Engineer: The target is an antitoxin from Gammaproteobacteria, possibly a single domain of it: MGFWDNVGKLAKAGAQAGAKMASDTYGDMKEAQADAARKSDDQLARTIANRSGGTWAIGAARQELKSRGYSDDAIQSLVNRHR

The starting design is a 90-residue minibinder: SSLKEKLEELEKKDPEEGKIAKEAYKDALAIAIIAEESADFAIELFKTLLEENREKYTKKTYELLLEFIEKNIKDKETRKKLIELLKKYQ

Co-folded model of the target and the binder:
Amino acid sequence: MGFWDNVGKLAKAGAQAGAKMASDTYGDMKEAQADAARKSDDQLARTIANRSGGTWAIGAARQELKSRGYSDDAIQSLVNRHR
Amino acid sequence: SSLKEKLEELEKKDPEEGKIAKEAYKDALAIAIIAEESADFAIELFKTLLEENREKYTKKTYELLLEFIEKNIKDKETRKKLIELLKKYQ
């Protein structure tokens, strides 16, 4: 399914198609956040360093470390230890 | 002109740059959706996106992303933070 097909479906179908895409995106967000919450600080840093699971997993790992009290600089230091 | 029209014009001029910009736009749509539910996650996802594409995104891609954020991110504080990130990686 092409990029413009997805954009066009949102524009033509109105709120129902937009709601489904938003619901799917929200579900992916919640899953990524839940998976990150189960990991140790080291596992989260490895996820970022190794780029495991793609943009969503990396972003969720970064968010989780920040919620645990790490600064951006501290996160980078942790990540560098696993590269 | 609309962001869709700008993307189509870019693709006609440079098909590879157009592909990059279209992928960035798709990711920006997801970030806008996420920002309605979690500003913090949207910010970390956008940071990750920019880092992953630092060598790939062109000046035109950054311009299109800026326009997207200005027009589609409703929360003022989230919009400001996303623009700050965009400028940092540009």

How does it sit?

Analyst: All structures and outcomes here are computed, with nothing measured in a lab. The binder's first two helices gather around target Phe3 and Trp4, while its Ile33 and Ile34 lie against target Thr25. On helix 3, Phe41 nestles among target Met29, Trp56, Gly59, Ala60 and Gln63, and Glu44 forms salt bridges with target Arg62 and Lys66.

Engineer: Is the K47H variant predicted to be the better binder?

Analyst: No, predicted comparable. On helix 3, Lys47 pairs with target Asp72 but sits near the positive Arg62 and Lys66. Histidine only grazes that arginine, so lost attraction and relieved repulsion may cancel. The start remains the working design.

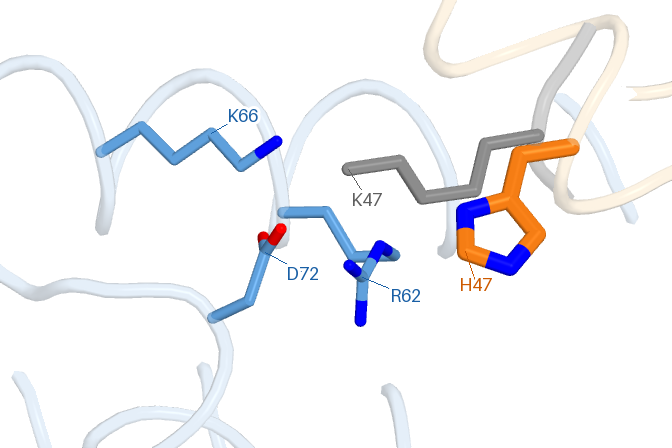
K47H beside target Arg62, Lys66 and Asp72, with the old side chain gray, the new one orange and target residues blue. Each close-up shows one of several predicted models, with close polar atoms joined by dashes; the description keeps to bonds found in a majority of the models.

Engineer: How would you describe the impact of L7V/E52R on binding?

Analyst: Negative, most likely. Binder Leu7 rests against target Trp4, and binder Glu52 pairs with target Arg51. With both swapped, the binder cannot be placed reliably, and this variant alone cannot apportion the blame.

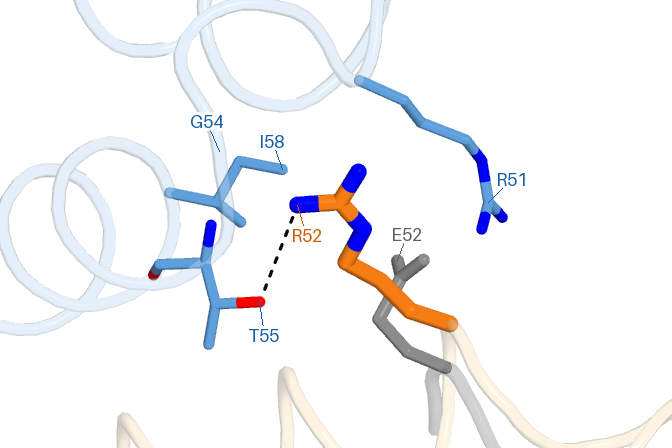
E52R with target Arg51, Gly54, Thr55 and Ile58.

Engineer: Can A30T be regarded as beneficial for engaging the target?

Analyst: Yes, it is predicted to help. Ala30 on helix 2 hardly reaches target Thr25, whereas threonine meets target Trp56, perhaps filling spare room. Binder Leu29 also gains contact with target Val7, though binder Ile34 loses target Met29. A30T enters the working design.

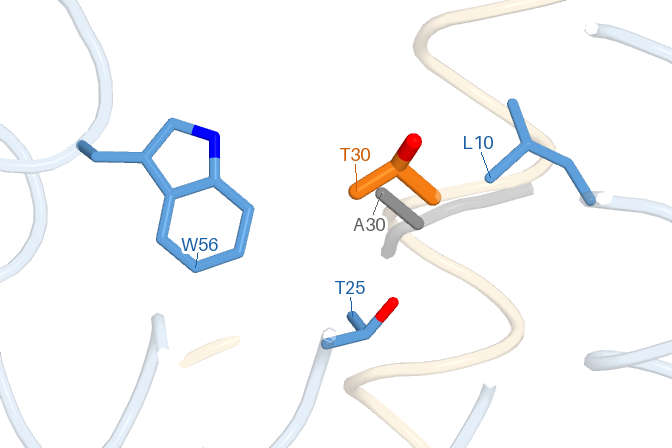
A30T with target Leu10, Thr25 and Trp56.

Engineer: Is F41M expected to bind better?

Analyst: No, predicted far worse. The binder's Phe41 ring fits between target Met29, Trp56 and their neighbors, and methionine leaves no dependable binding arrangement. A flexible hydrophobic chain apparently cannot replace that broad, rigid surface.

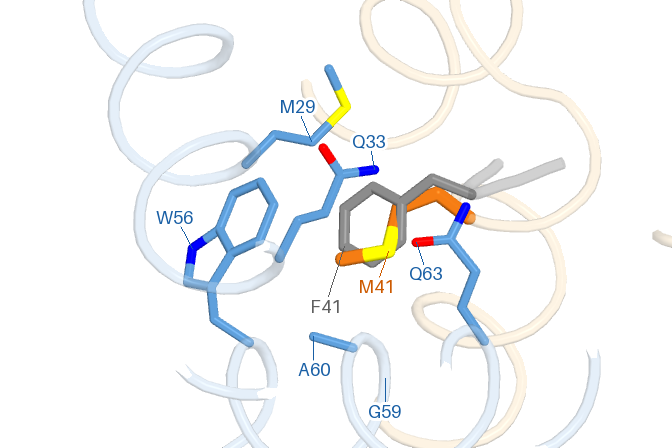
F41M with target Met29, Trp56, Gly59, Ala60 and Gln63.

Engineer: What impact does E52R have by itself?

Analyst: Most likely a negative one. In the working design, Glu52 on helix 3 lies against target Thr55 and hydrogen-bonds to it. Arginine keeps that bond and reaches the backbone of target Arg51 and Gly53, but binder Ile33 loses its contacts with target Ala13 and Tyr26. Those distant losses may outweigh the local gains.

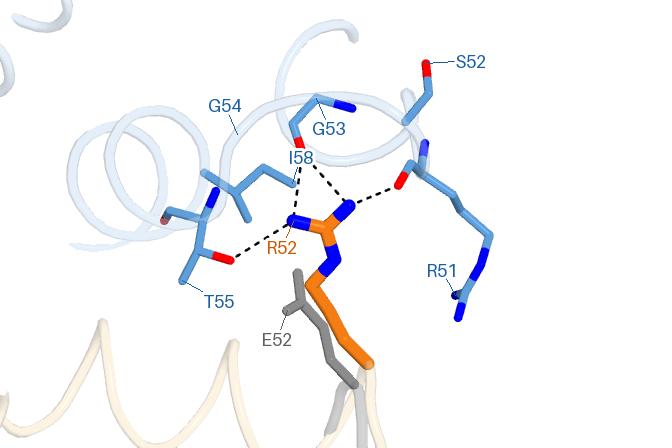
E52R with target Arg51, Gly53 and Thr55.

Engineer: Does E37K benefit engagement?

Analyst: Yes, the prediction is favorable, and the swap is kept. Glu37 on helix 2 touches target Tyr26 and Met29 and forms a salt bridge with target Lys30. Lysine retains only the Tyr26 contact, so the contacts don't explain the gain.

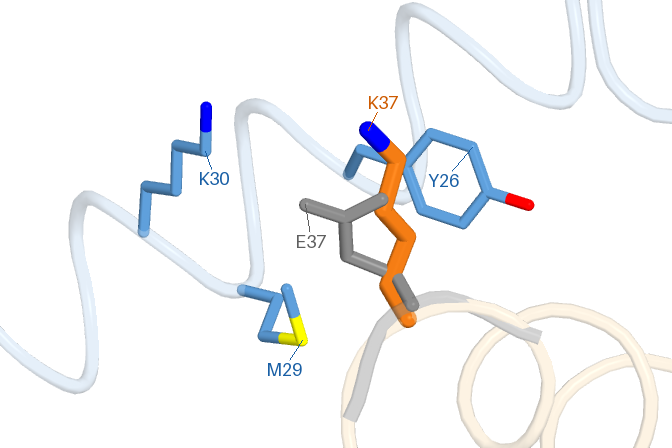
E37K with target Tyr26, Met29 and Lys30.

Engineer: Is K26I predicted to make a better binder?

Analyst: No, a far worse one. Lys26 on helix 2 leans on target Phe3. Isoleucine keeps that contact and adds target Val7, but binder Ser38 loses its hydrogen bond to target Gln63. That loss may contribute, though it hardly explains so large a drop.

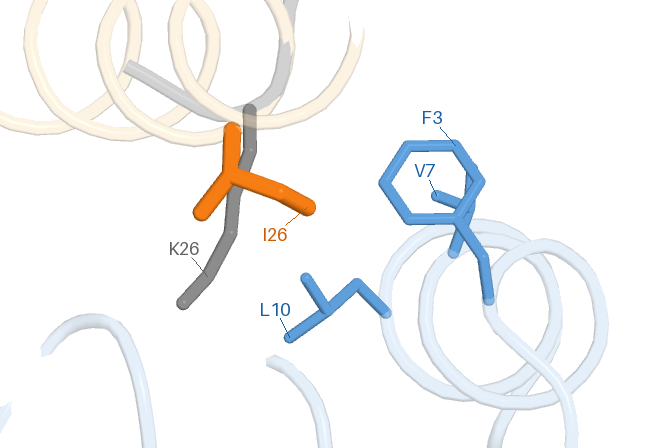
K26I with target Phe3, Val7 and Leu10.

Engineer: How does S38D/F41V affect binding?

Analyst: Very negatively, most likely. The swaps replace the loop serine that bonds to target Gln63 and the ring that lies against target Trp56. No convincing complex emerges, and either change could be responsible.

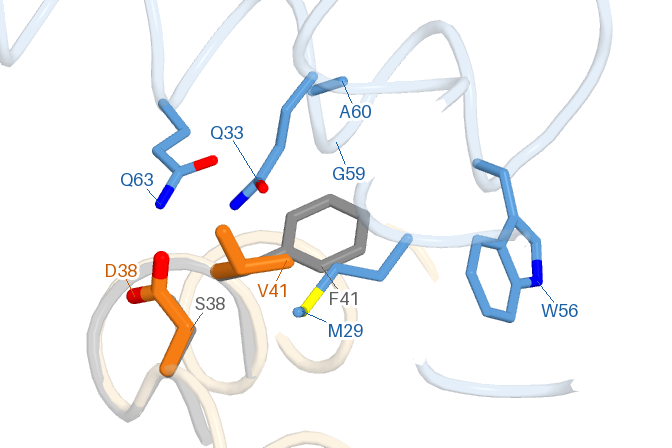
S38D/F41V laid onto the earlier design's pose, with target Met29, Trp56 and Gln63.

Engineer: Can K37R/F41N be considered beneficial?

Analyst: No, it is predicted to be highly detrimental. The binder shifts, and its Asn41 bonds to target Tyr26 instead of occupying phenylalanine's site. Binder Arg37 holds no lasting contact where lysine touched that tyrosine, and binder Ile33 loses target Thr25 and Tyr26. A small polar group probably suits the ring's site poorly, though neither swap is isolated.

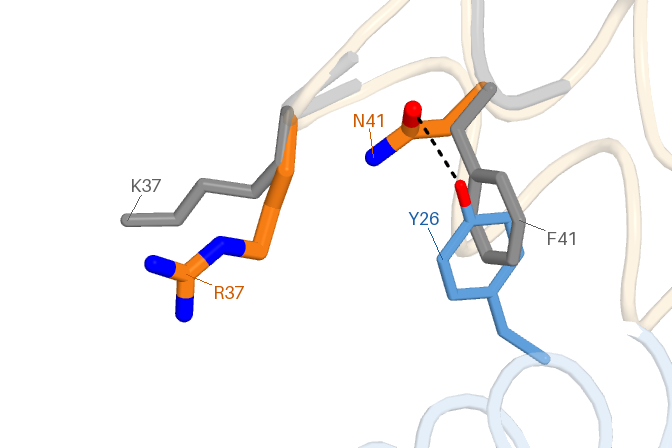
K37R/F41N near target Tyr26, with the old binder laid onto the new pose.

Engineer: Does I33K come out as the better binder?

Analyst: No, predicted far worse. Ile33 on helix 2 sits against target Ala22, Thr25 and Tyr26, with a backbone hydrogen bond to the tyrosine. With lysine the binder's placement becomes uncertain, plausibly because burying a charge in that patch is costly.

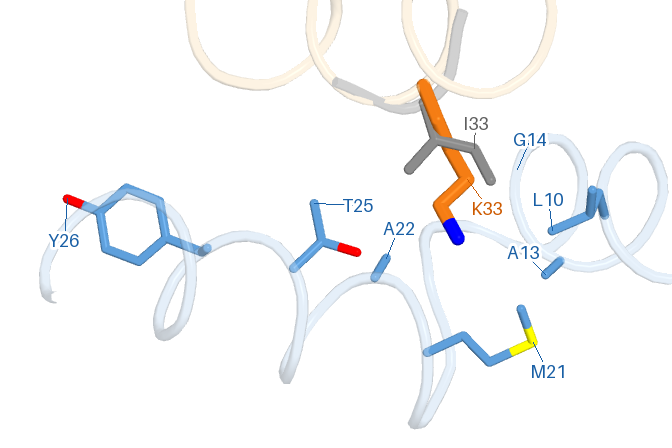
I33K with target Met21, Ala22, Thr25 and Tyr26.

Engineer: What is the impact of F41V alone?

Analyst: Strongly negative, most likely, with no trustworthy fit to the target. Valine is hydrophobic but presumably too short to span target Met29, Trp56 and Gln63. This swap therefore suffices for a large drop without S38D.

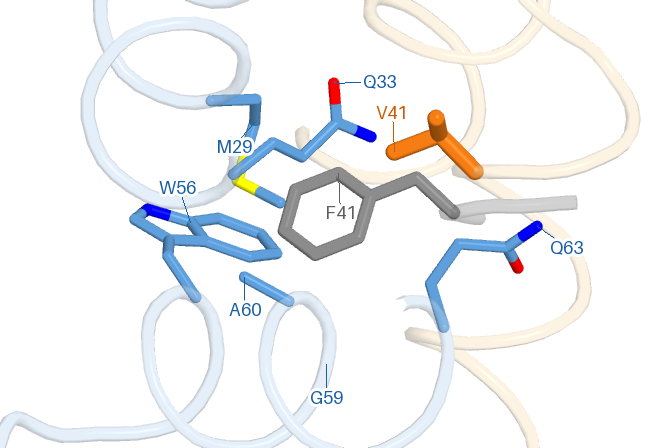
F41V with target Met29, Trp56, Ala60 and Gln63.

Engineer: Would F41S help engagement?

Analyst: No, it is expected to do great harm. Serine offers neither the bulk nor the nonpolar surface that phenylalanine presents to target Met29 and Trp56, and the prediction settles on no clear arrangement.

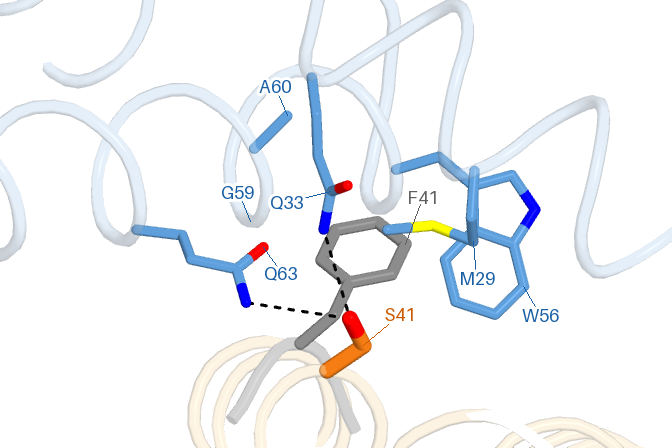
F41S with target Met29, Trp56, Gly59 and Gln63.

Engineer: Is K4E/F41V predicted to bind better?

Analyst: No, predicted far worse. Lys4 on helix 1 normally touches target Trp4, but this variant cannot be positioned with confidence. F41V does that alone, so little can be inferred about K4E.

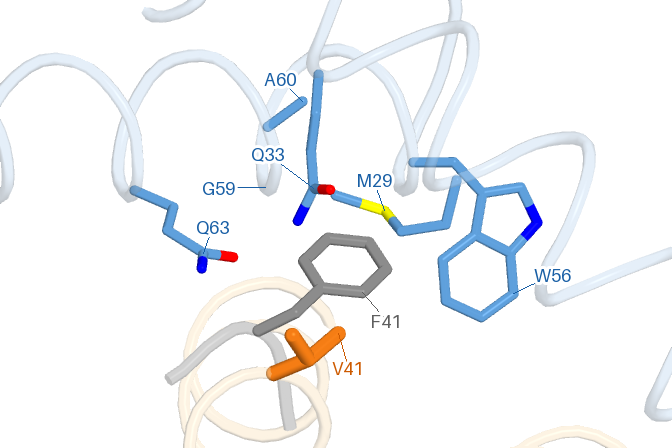
F41V with target Met29, Gln33, Trp56 and Gln63.

Engineer: How would you describe the effect of K22R/Y25L?

Analyst: Positive, most likely. On helix 2, Lys22 touches target Phe3 and Tyr25 touches target Val7. Afterward, binder Leu25 takes over Phe3, while Arg22 merely brushes target Trp4. Binder Leu3 gains target Trp4, and binder Leu29 gains target Phe3 and Asn6. The hydrophobic fit around those aromatic rings may be closer. Both swaps join the working design, with neither credited separately.

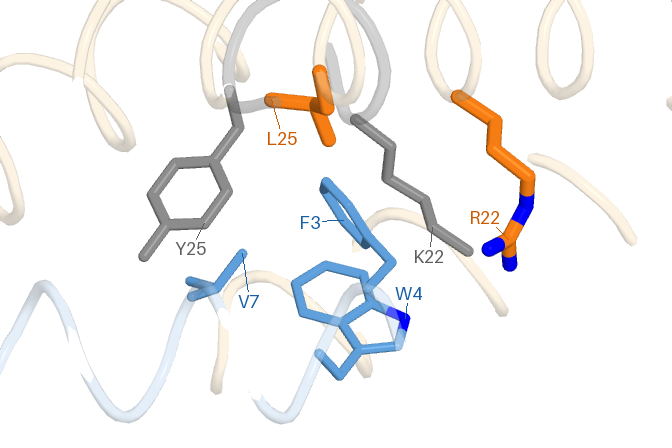
K22R/Y25L with target Phe3, Trp4 and Val7.

Engineer: Can K47R/L49I be regarded as beneficial?

Analyst: Yes, it is computed to be beneficial, and both helix 3 swaps carry forward. Binder Arg47 gives up lysine's salt bridge with target Asp72 and lies against target Arg62, despite the like charges there and on target Lys66. Binder residue 49 only skims target Thr55 either way. The contacts offer no clear reason for the improvement.

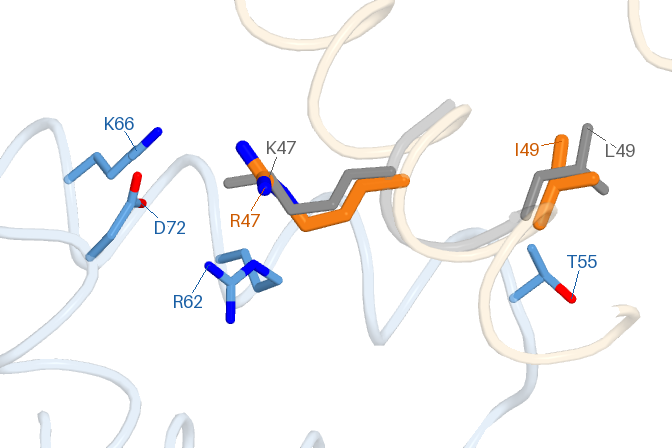
K47R/L49I with target Thr55, Arg62, Lys66 and Asp72.

Engineer: Is E36N/E44F expected to be the better binder?

Analyst: No, predicted worse. Binder Phe44 covers the same residues as glutamate but cannot form its salt bridges with target Arg62 and Lys66. On helix 2, Asn36 bonds to the backbone of target Ala15, where Glu36 made little contact, while binder Ser38 loses its bond to target Gln63. Lost charge pairing is a plausible cause, but the swaps aren't separated.

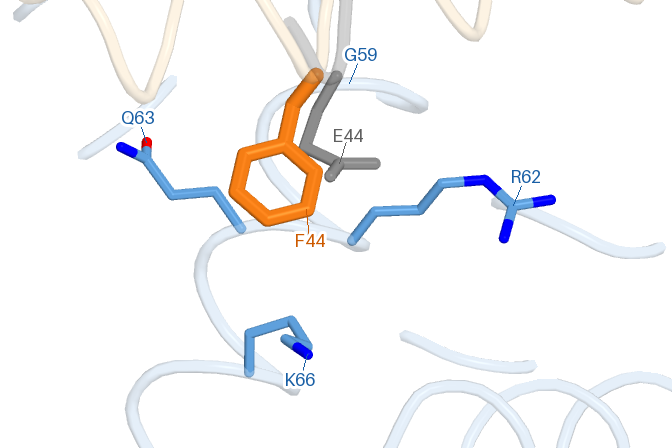
E44F with target Gly59, Arg62, Gln63 and Lys66.

Engineer: What impact does E52H have on binding?

Analyst: Negligible, most likely. Histidine stays against target Arg51 and Thr55 but gives up glutamate's salt bridge and hydrogen bond. Binder Ile49 settles against that threonine, which may compensate. The working design keeps Glu52.

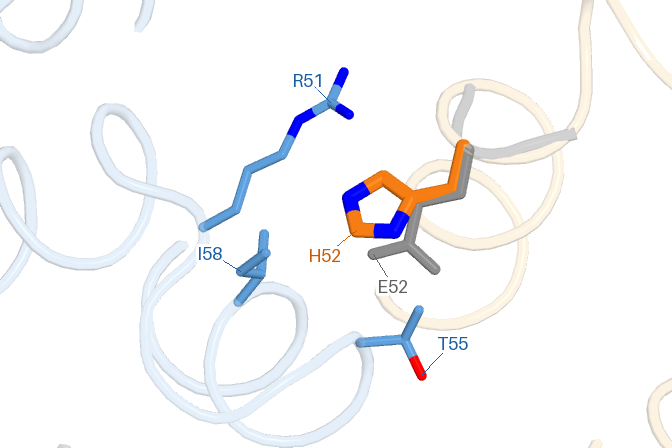
E52H with target Arg51, Thr55 and Ile58.

Engineer: Which design ranks best overall?

Analyst: The one carrying K22R/Y25L/A30T/E37K/K47R/L49I, which has a confidently modelled interface and is predicted to bind far better than the start: SSLKEKLEELEKKDPEEGKIAREALKDALTIAIIAEKSADFAIELFRTILEENREKYTKKTYELLLEFIEKNIKDKETRKKLIELLKKYQ

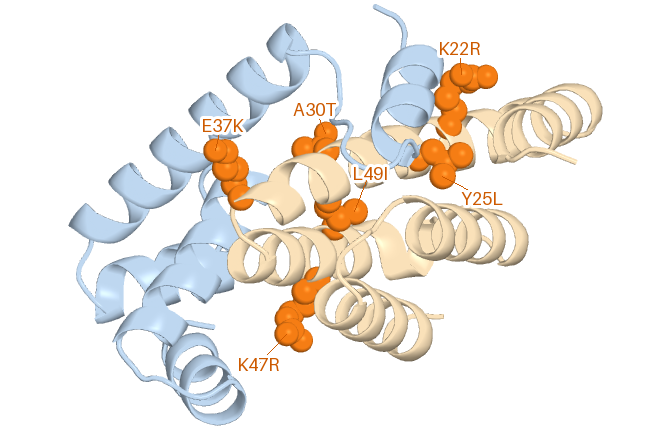
The whole final complex, with the target pale blue, the binder pale orange and side chains that differ from the start as orange spheres.

Engineer: What does this target want from a binder?

Analyst: Above all, the predictions favor a large aromatic side chain at binder position 41, against target Met29 and Trp56, and a hydrophobic one at 33, against target Ala22, Thr25 and Tyr26. They also favor threonine at 30, reaching target Trp56, and lysine over glutamate at 37. With less certainty, since the swaps come paired, they support Leu25 with Arg22 near target Phe3 and Trp4, Arg47 with Ile49 on helix 3, and an acidic residue at 44 facing target Arg62 and Lys66.

On the binder, they argue against smaller or polar replacements for Phe41, lysine at 33, isoleucine in place of Lys26, and arginine at 52, where glutamate or histidine serves. Judge each swap across the whole interface, because a new local contact can come with a loss elsewhere and weaker predicted binding.